Researcher: The target is a bacterial DUF3224 domain-containing protein, and the site lies mostly on its beta strands. The binder is a nanobody, numbered sequentially along its chain.

Target: MTELPKKTTVATFAITQWDETVTHEPKAGEGGAKMARVVVRKTFSGPLEATSVADVLTARGEGGAGYLASELVDGTLDGRRGTFVLQHGGIDDGGTQRAFGCVVAGSGTGQLRGLRGDVVYAHDESGARITLTYSLES

Starting nanobody: QVQLVESGGGLVQAGDSLRLSCAASGRTDGIYEMGWFRQAPGKERERVASINWVSGKTDYADSVKGRFTISRDNAKRTLYLQMNTLKPEDTAVYYCAAFTLDYFAYWGQGTQVTVSS

Folding the sequences together gives this model.
């Protein structure tokens, strides 16, 4: 029953940097998962006009994969300038996919102080996009 | 799951053109973006051009706008980079890349492009 005004904002993005460091590699013939740390930079266009850097932990085995990301976004969201942090992740176990994503409460700066919400990354026939469903406390 | 093989690199003179190709094999149903990246000696790998794999929308680094064109042929599962008006600063190993939303990247082995003055 505590409701804040929420807004849904959709933007597109593209990868501008991908710097992967393998942190674990299973021995040949043993199975298991390859793990990596990836630094990923993005540029966003649309109502979110920004850049980001994400620190990503990945694991990929035969038939399954997962990632966890912590992503600092710097730019303008619906006309408000600042930075904020997204934390998101996903698991694919070969038949079931699970994902989560949110704005880290308290991470907003500048005109984005008080930003809260959820994030979904997806793609469809119109391209890759980020969807933020958020509220803003003063 | 995806294998990428580049071709078309070589030694050319400034002002010349080259066309790079990237043949994709394997399962592509998770790939949302493909692109060309390049790495010159002693420098970090940088994005050159990208294409949304589904919609065909393209994006370019400022240094190549107007000179390079990325395109695709979905029937042949091939990505292209047409490079016109080449400059010595375009000298690099060029890599084809494909990205998934769950943070996996597939890379080719690279093809050398050398532009002499």
């Amino acid at each position: 029953m505590t409701e804040l005004p929420k807004k849904t904002t959709v933007a597109t993005f593209a990868i501008t940097q991908w710097d992967e460091t393998v942190t674990h590699e299973p021995k040949a013939g043993e199975g298991g998962a390859k793990m990596a740390r990836v630094v990923v930079r993005k540029t966003f266009s649309g109502p979110l006009e920004a850049t980001s850097v994400a620190d990503v932990l990945t694991a990929r085995g035969e038939g399954g994969a997962g990632y966890l990301a912590s992503e600092l976004v710097d730019g303008t969201l619906d006309g408000r300038r600042g930075t904020f942090v997204l934390q998101h992740g996903g698991i694919d176990d070969g038949g079931t996919q699970r994902a989560f994503g949110c704005v880290v409460a308290g991470s907003g700066t500048g005109q984005l102080r008080g930003l809260r919400g959820d994030v979904v990354y997806a793609h469809d026939e119109s391209g890759a996009r980020i969807t933020l469903t958020y509220s803003l406390e003063s | 799951q995806v294998q990428l093989v580049e071709s078309g690199g070589g030694l050319v003179q400034a002002g010349d053109s080259l066309r790079l190709s990237c043949a994709a094999s394997g399962r592509t149903d998770g790939i949302y973006e493909m692109g060309w990246f390049r790495q010159a000696p002693g420098k970090e790998r940088e994005r050159v051009a990208s294409i949304n794999w589904v919609s065909g929308k393209t994006d370019y680094a400022d240094s190549v706008k107007g000179r390079f064109t990325i395109s695709r042929d979905n029937a042949k599962r091939t990505l292209y980079l047409q490079m016109n008006t080449l400059k010595p600063e375009d000298t690099a190993v060029y890599y084809c890349a494909a990205f998934t939303l769950d943070y996996f990247a597939y890379w080719g082995q690279g093809t050398q492009v050398t532009v002499s003055s």

Modeller: All structures and outcomes here are computed, not measured. The starting nanobody is our first working design.

Researcher: Are Y32N and A105R likely to make it stickier?

Modeller: No, likely far less sticky. Originally, Y32 in CDR1 rests against target F13, H123 and A128, and A105 in CDR3 against target W18. The variant has no reliable modelled placement, so contacts cannot explain the drop.

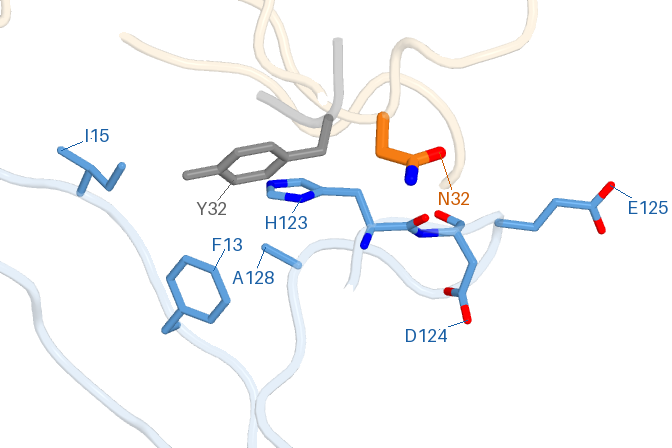
Y32N with target F13, H123 and A128, showing the old side chain in gray, the new in orange and target residues in blue. Dashes in these pictures mark polar contacts in a single prediction; the text follows the consensus of the predictions, so the two can differ.

Researcher: Do S50G and Y106T make a weaker or stronger partner?

Modeller: Much weaker, the prediction says. Binder S50 only grazes target A14, and binder Y106 has no lasting contact. Again no dependable pose emerges, leaving the cause unclear.

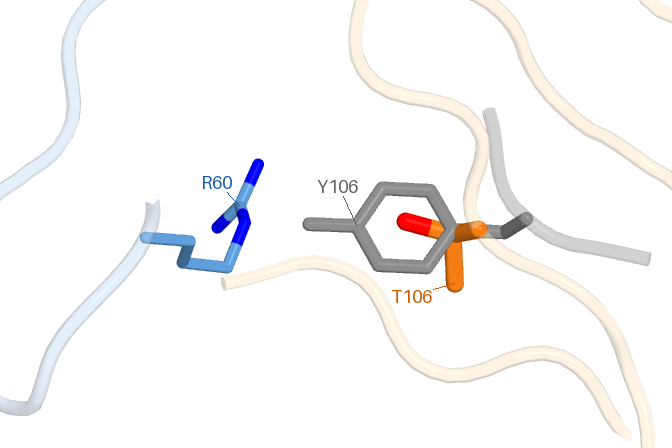
Y106T with target R60.

Researcher: With T100R and A105P, is binding less or more avid?

Modeller: More avid, as modelled, and both enter the working design. Where binder T100 has no steady partner, positively charged R100 forms a salt bridge with target D92. P105 keeps the contact with target W18 and adds a backbone hydrogen bond to target R60. Proline may also stiffen CDR3, but the pose shifts, and neither mutation earns sole credit.

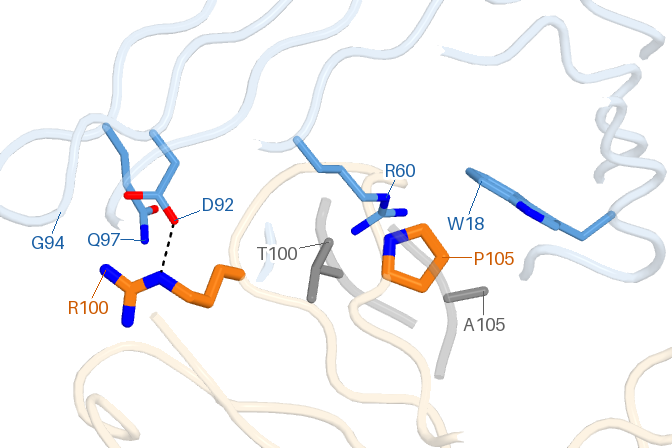
A105P and T100R with target W18, R60 and D92.

Researcher: Would R100I and Y103I make it stickier?

Modeller: No, likely unchanged, so neither stays. I100 gives up the salt bridge. Position 103 loses its hydrogen bond to target H88 and lies against target I15, V56 and Y67. That hydrophobic packing, or binder R27's new bridge to target D92, may compensate.

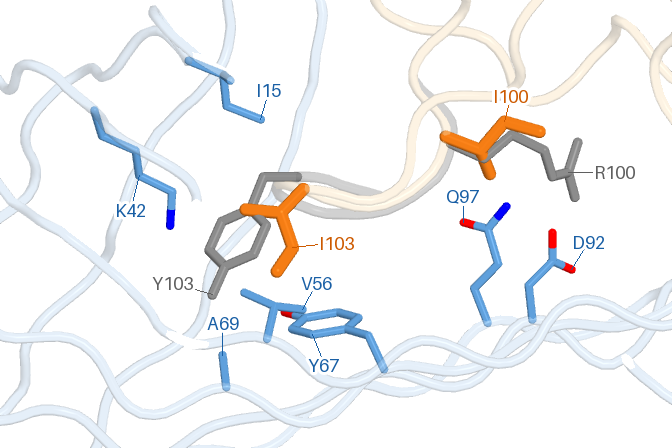
Y103I and R100I with target I15, V56, Y67 and D92.

Researcher: Is the V54L, F104Y variant weaker or stronger?

Modeller: Weaker, by prediction. L54 adds target D124 to its contact with E125. Binder F104 nestles among target T58, R60, A65, G66 and Y67; tyrosine hydrogen-bonds to R60 but keeps only R60 and A65. Its hydroxyl may disturb the fit.

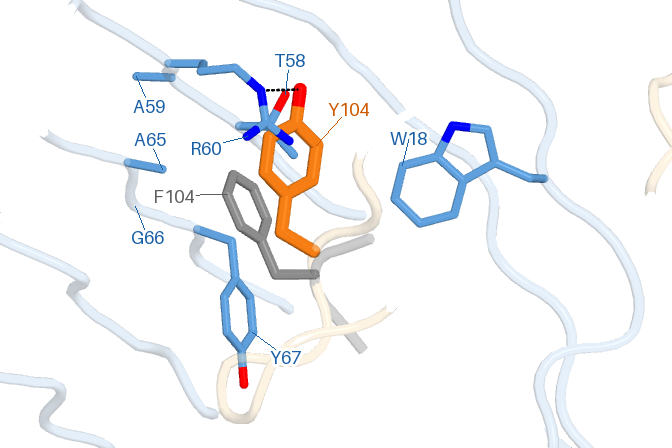
F104Y with target T58, R60, A65 and Y67.

Researcher: How avidly does a variant with Y32N and R100T bind?

Modeller: Less avidly than the working design, as computed. N32 hydrogen-bonds to target H123's backbone but loses tyrosine's contact with target E125. T100 merely brushes target Q97, so the missing salt bridge may contribute.

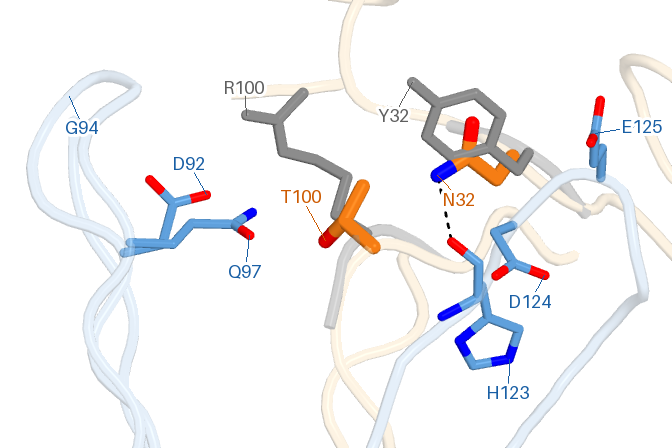
Y32N and R100T with target D92, Q97 and H123.

Researcher: Should R100V with F104K be stickier?

Modeller: No, likely far less sticky. V100 loses the bridge without finding another partner. K104 retains packing only on target A65 and brings positive charge near target R60, which probably repels it.

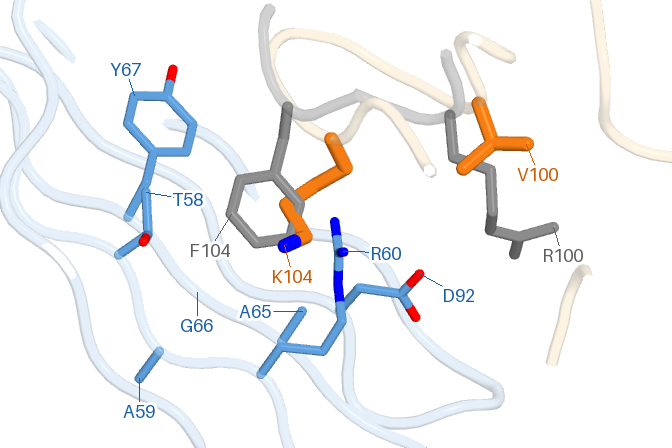
F104K and R100V with target R60, A65 and D92.

Researcher: Do P105F and Y106M weaken or strengthen the pairing?

Modeller: They are predicted to weaken it greatly. F105 keeps the backbone bond to target R60 but leaves target W18 for I15. M106 lacks tyrosine's hydrogen bond to target D92. Either loss could matter.

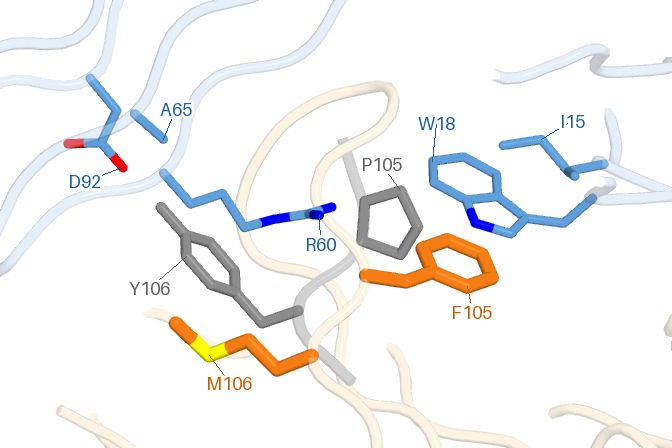
P105F and Y106M with target I15, W18, R60 and D92.

Researcher: Does the Y32N, Y103N variant bind less or more avidly?

Modeller: Far more avidly in the prediction, and it becomes the working design. N32 trades tyrosine's broader packing for a hydrogen bond to target H123. N103 gives up the bond to target H88, bonding instead to target K42 and Y67 and touching Y121. A small amide may suit those polar groups. Y32N also appears in two losing rounds, which points toward N103 without isolating it.

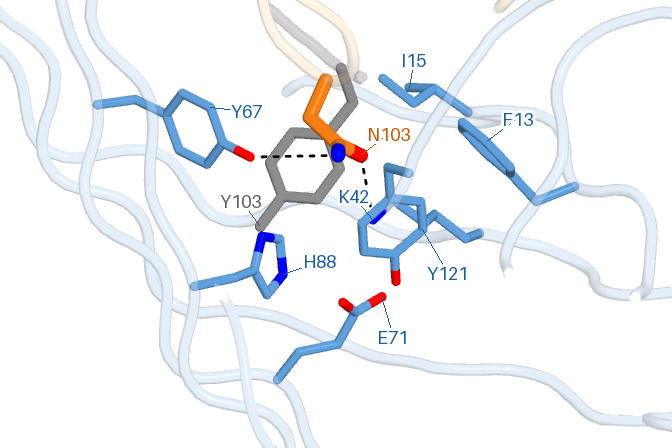
Y103N with target K42, Y67, H88 and Y121.

Researcher: Are L101E and N103I likely to add stickiness?

Modeller: No, they likely reduce it. Binder L101 covers target Y67, G90, I91 and D92, whereas E101 moves to target Q97 and H123, perhaps avoiding the acidic D92. I103 takes over much of the vacated patch but loses asparagine's hydrogen bonds.

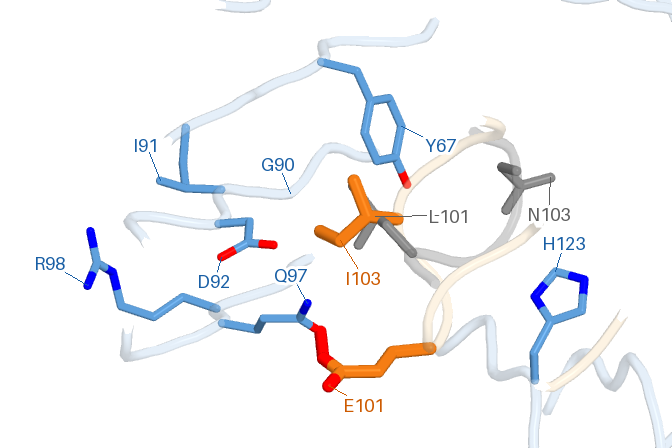
N103I and L101E with target Y67, D92 and H123, the old binder laid onto the new pose.

Researcher: Is the G56D, F104L variant a weaker or stronger partner?

Modeller: Neither, as modelled, so the working design stands. Binder position 56 makes no steady contact either way. L104 touches the same target residues as phenylalanine, suggesting that this patch needs a hydrophobic group but not necessarily a ring.

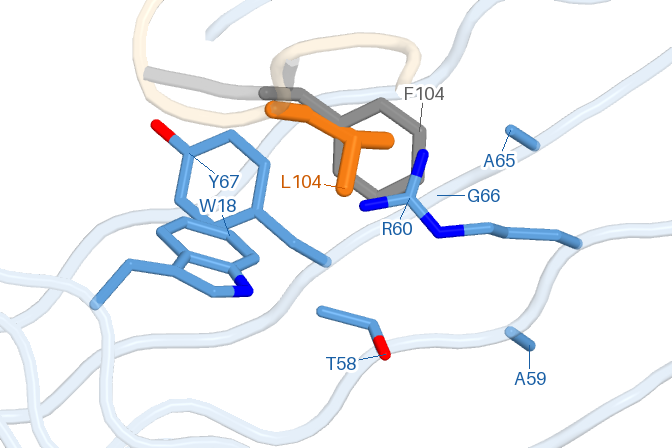
F104L with target T58, R60, A65 and Y67.

Researcher: And with V54Y and S55D, less or more avid?

Modeller: About equally avid, by prediction, and neither is kept. In CDR2, Y54 spreads over target H123, D124 and E125, where valine only skims E125. D55 loses serine's hydrogen bond to that glutamate's backbone. The effects may cancel.

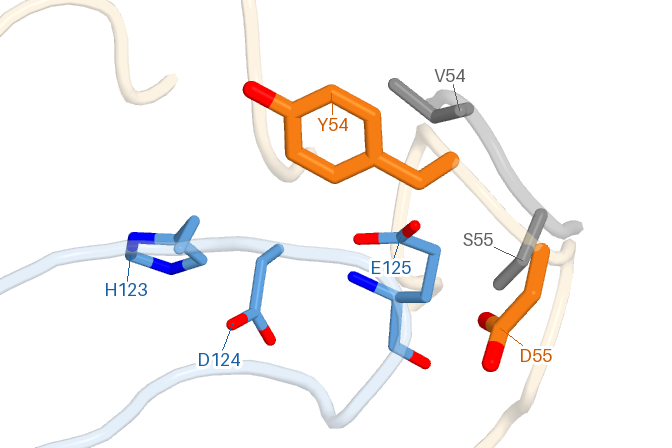
V54Y and S55D with target H123, D124 and E125.

Researcher: Would N32D and D102T make the binder stickier?

Modeller: Yes, likely stickier, and both are carried forward. D32 still touches target H123 but loses its hydrogen bond. T102 keeps aspartate's contacts with target Y121, A122 and H123, adding packing on target F13 and a bond to H123's backbone. Threonine's methyl and hydroxyl may suit this mixed surface, though its effect is not isolated.

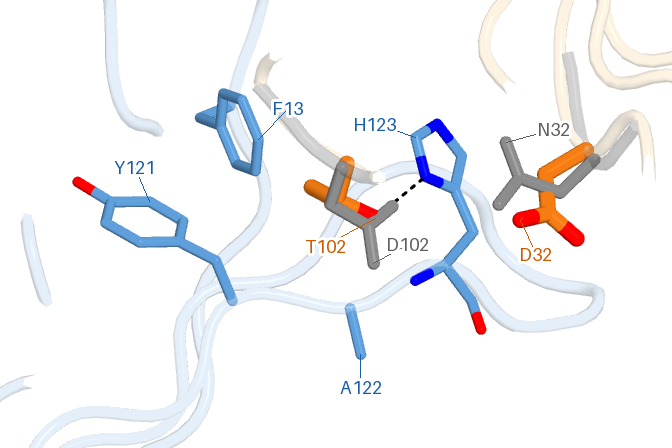
D102T and N32D with target F13, Y121, A122 and H123.

Researcher: Do T102Y and N103F give a weaker or stronger partner?

Modeller: A far weaker one is expected. Y102 loses threonine's hydrogen bonds to target H123. F103 packs widely, including on target F13, I15 and W18, but loses the bonds to target K42 and Y67. Bulk seems a poor substitute for these polar contacts.

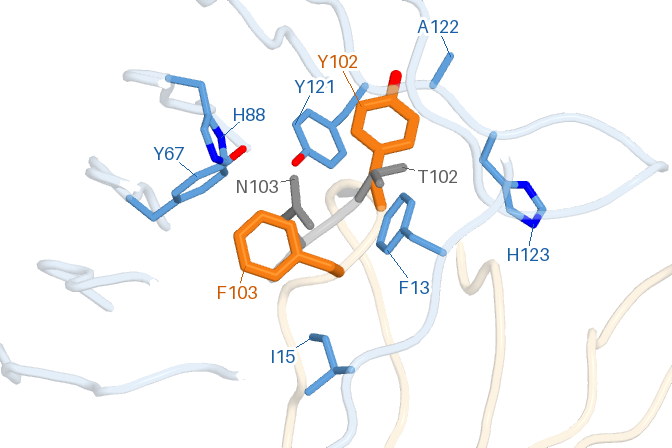
T102Y and N103F with target F13, I15, Y67 and H123.

Researcher: Does the T102D, N103I variant bind less or more avidly?

Modeller: Far less avidly, as computed. D102 leaves target H123 for a salt bridge with target K42, which also puts it near the target's negatively charged E71. I103 exchanges hydrogen bonds for packing on target I15, V56 and Y67. Lost bonds and repulsion may both contribute.

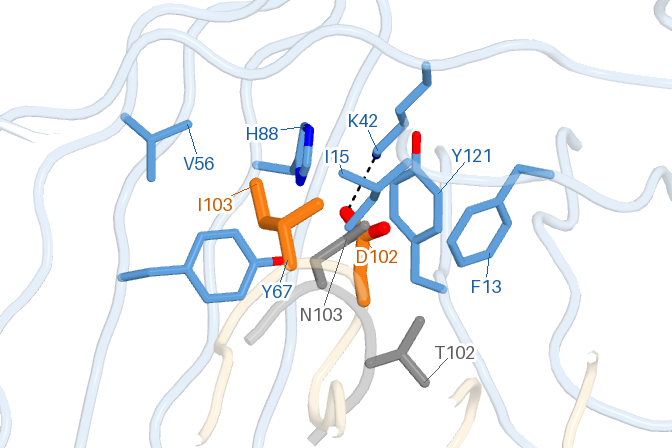
T102D and N103I with target I15, K42, V56 and Y67.

Researcher: Which design is best overall?

Modeller: The one carrying Y32D, T100R, D102T, Y103N and A105P, predicted to bind far better than the start.

Final nanobody: QVQLVESGGGLVQAGDSLRLSCAASGRTDGIDEMGWFRQAPGKERERVASINWVSGKTDYADSVKGRFTISRDNAKRTLYLQMNTLKPEDTAVYYCAAFRLTNFPYWGQGTQVTVSS

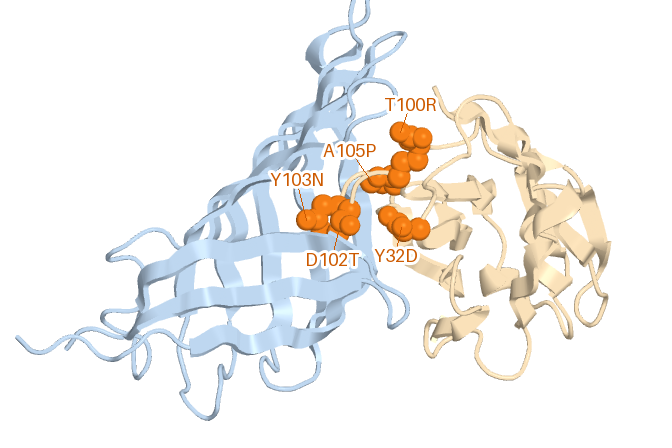
The final complex, with the target pale blue, the binder pale orange and side chains that differ from the start as orange spheres.

Researcher: What does this target want from a binder?

Modeller: The predictions favor an interface carried by CDR3, supported by framework F37 and W107 against target I15 and W18. Mutations come in pairs throughout, so individual preferences are inferences.

Small hydrogen-bonding side chains are favored at binder 102 and 103: threonine for target H123, asparagine for target K42 and Y67. On either side, hydrophobic residues meet target Y67: leucine at 101, and phenylalanine or leucine at 104. Binder P105 sits against target W18, while binder R100 and Y106 engage target D92, although one variant loses R100 at no apparent net cost.

The predictions argue against positive charge at 104 near target R60, negative charge at 101 near target D92, and trading the hydrogen bonds of binder 102, 103 and 106 for bulk or hydrophobicity.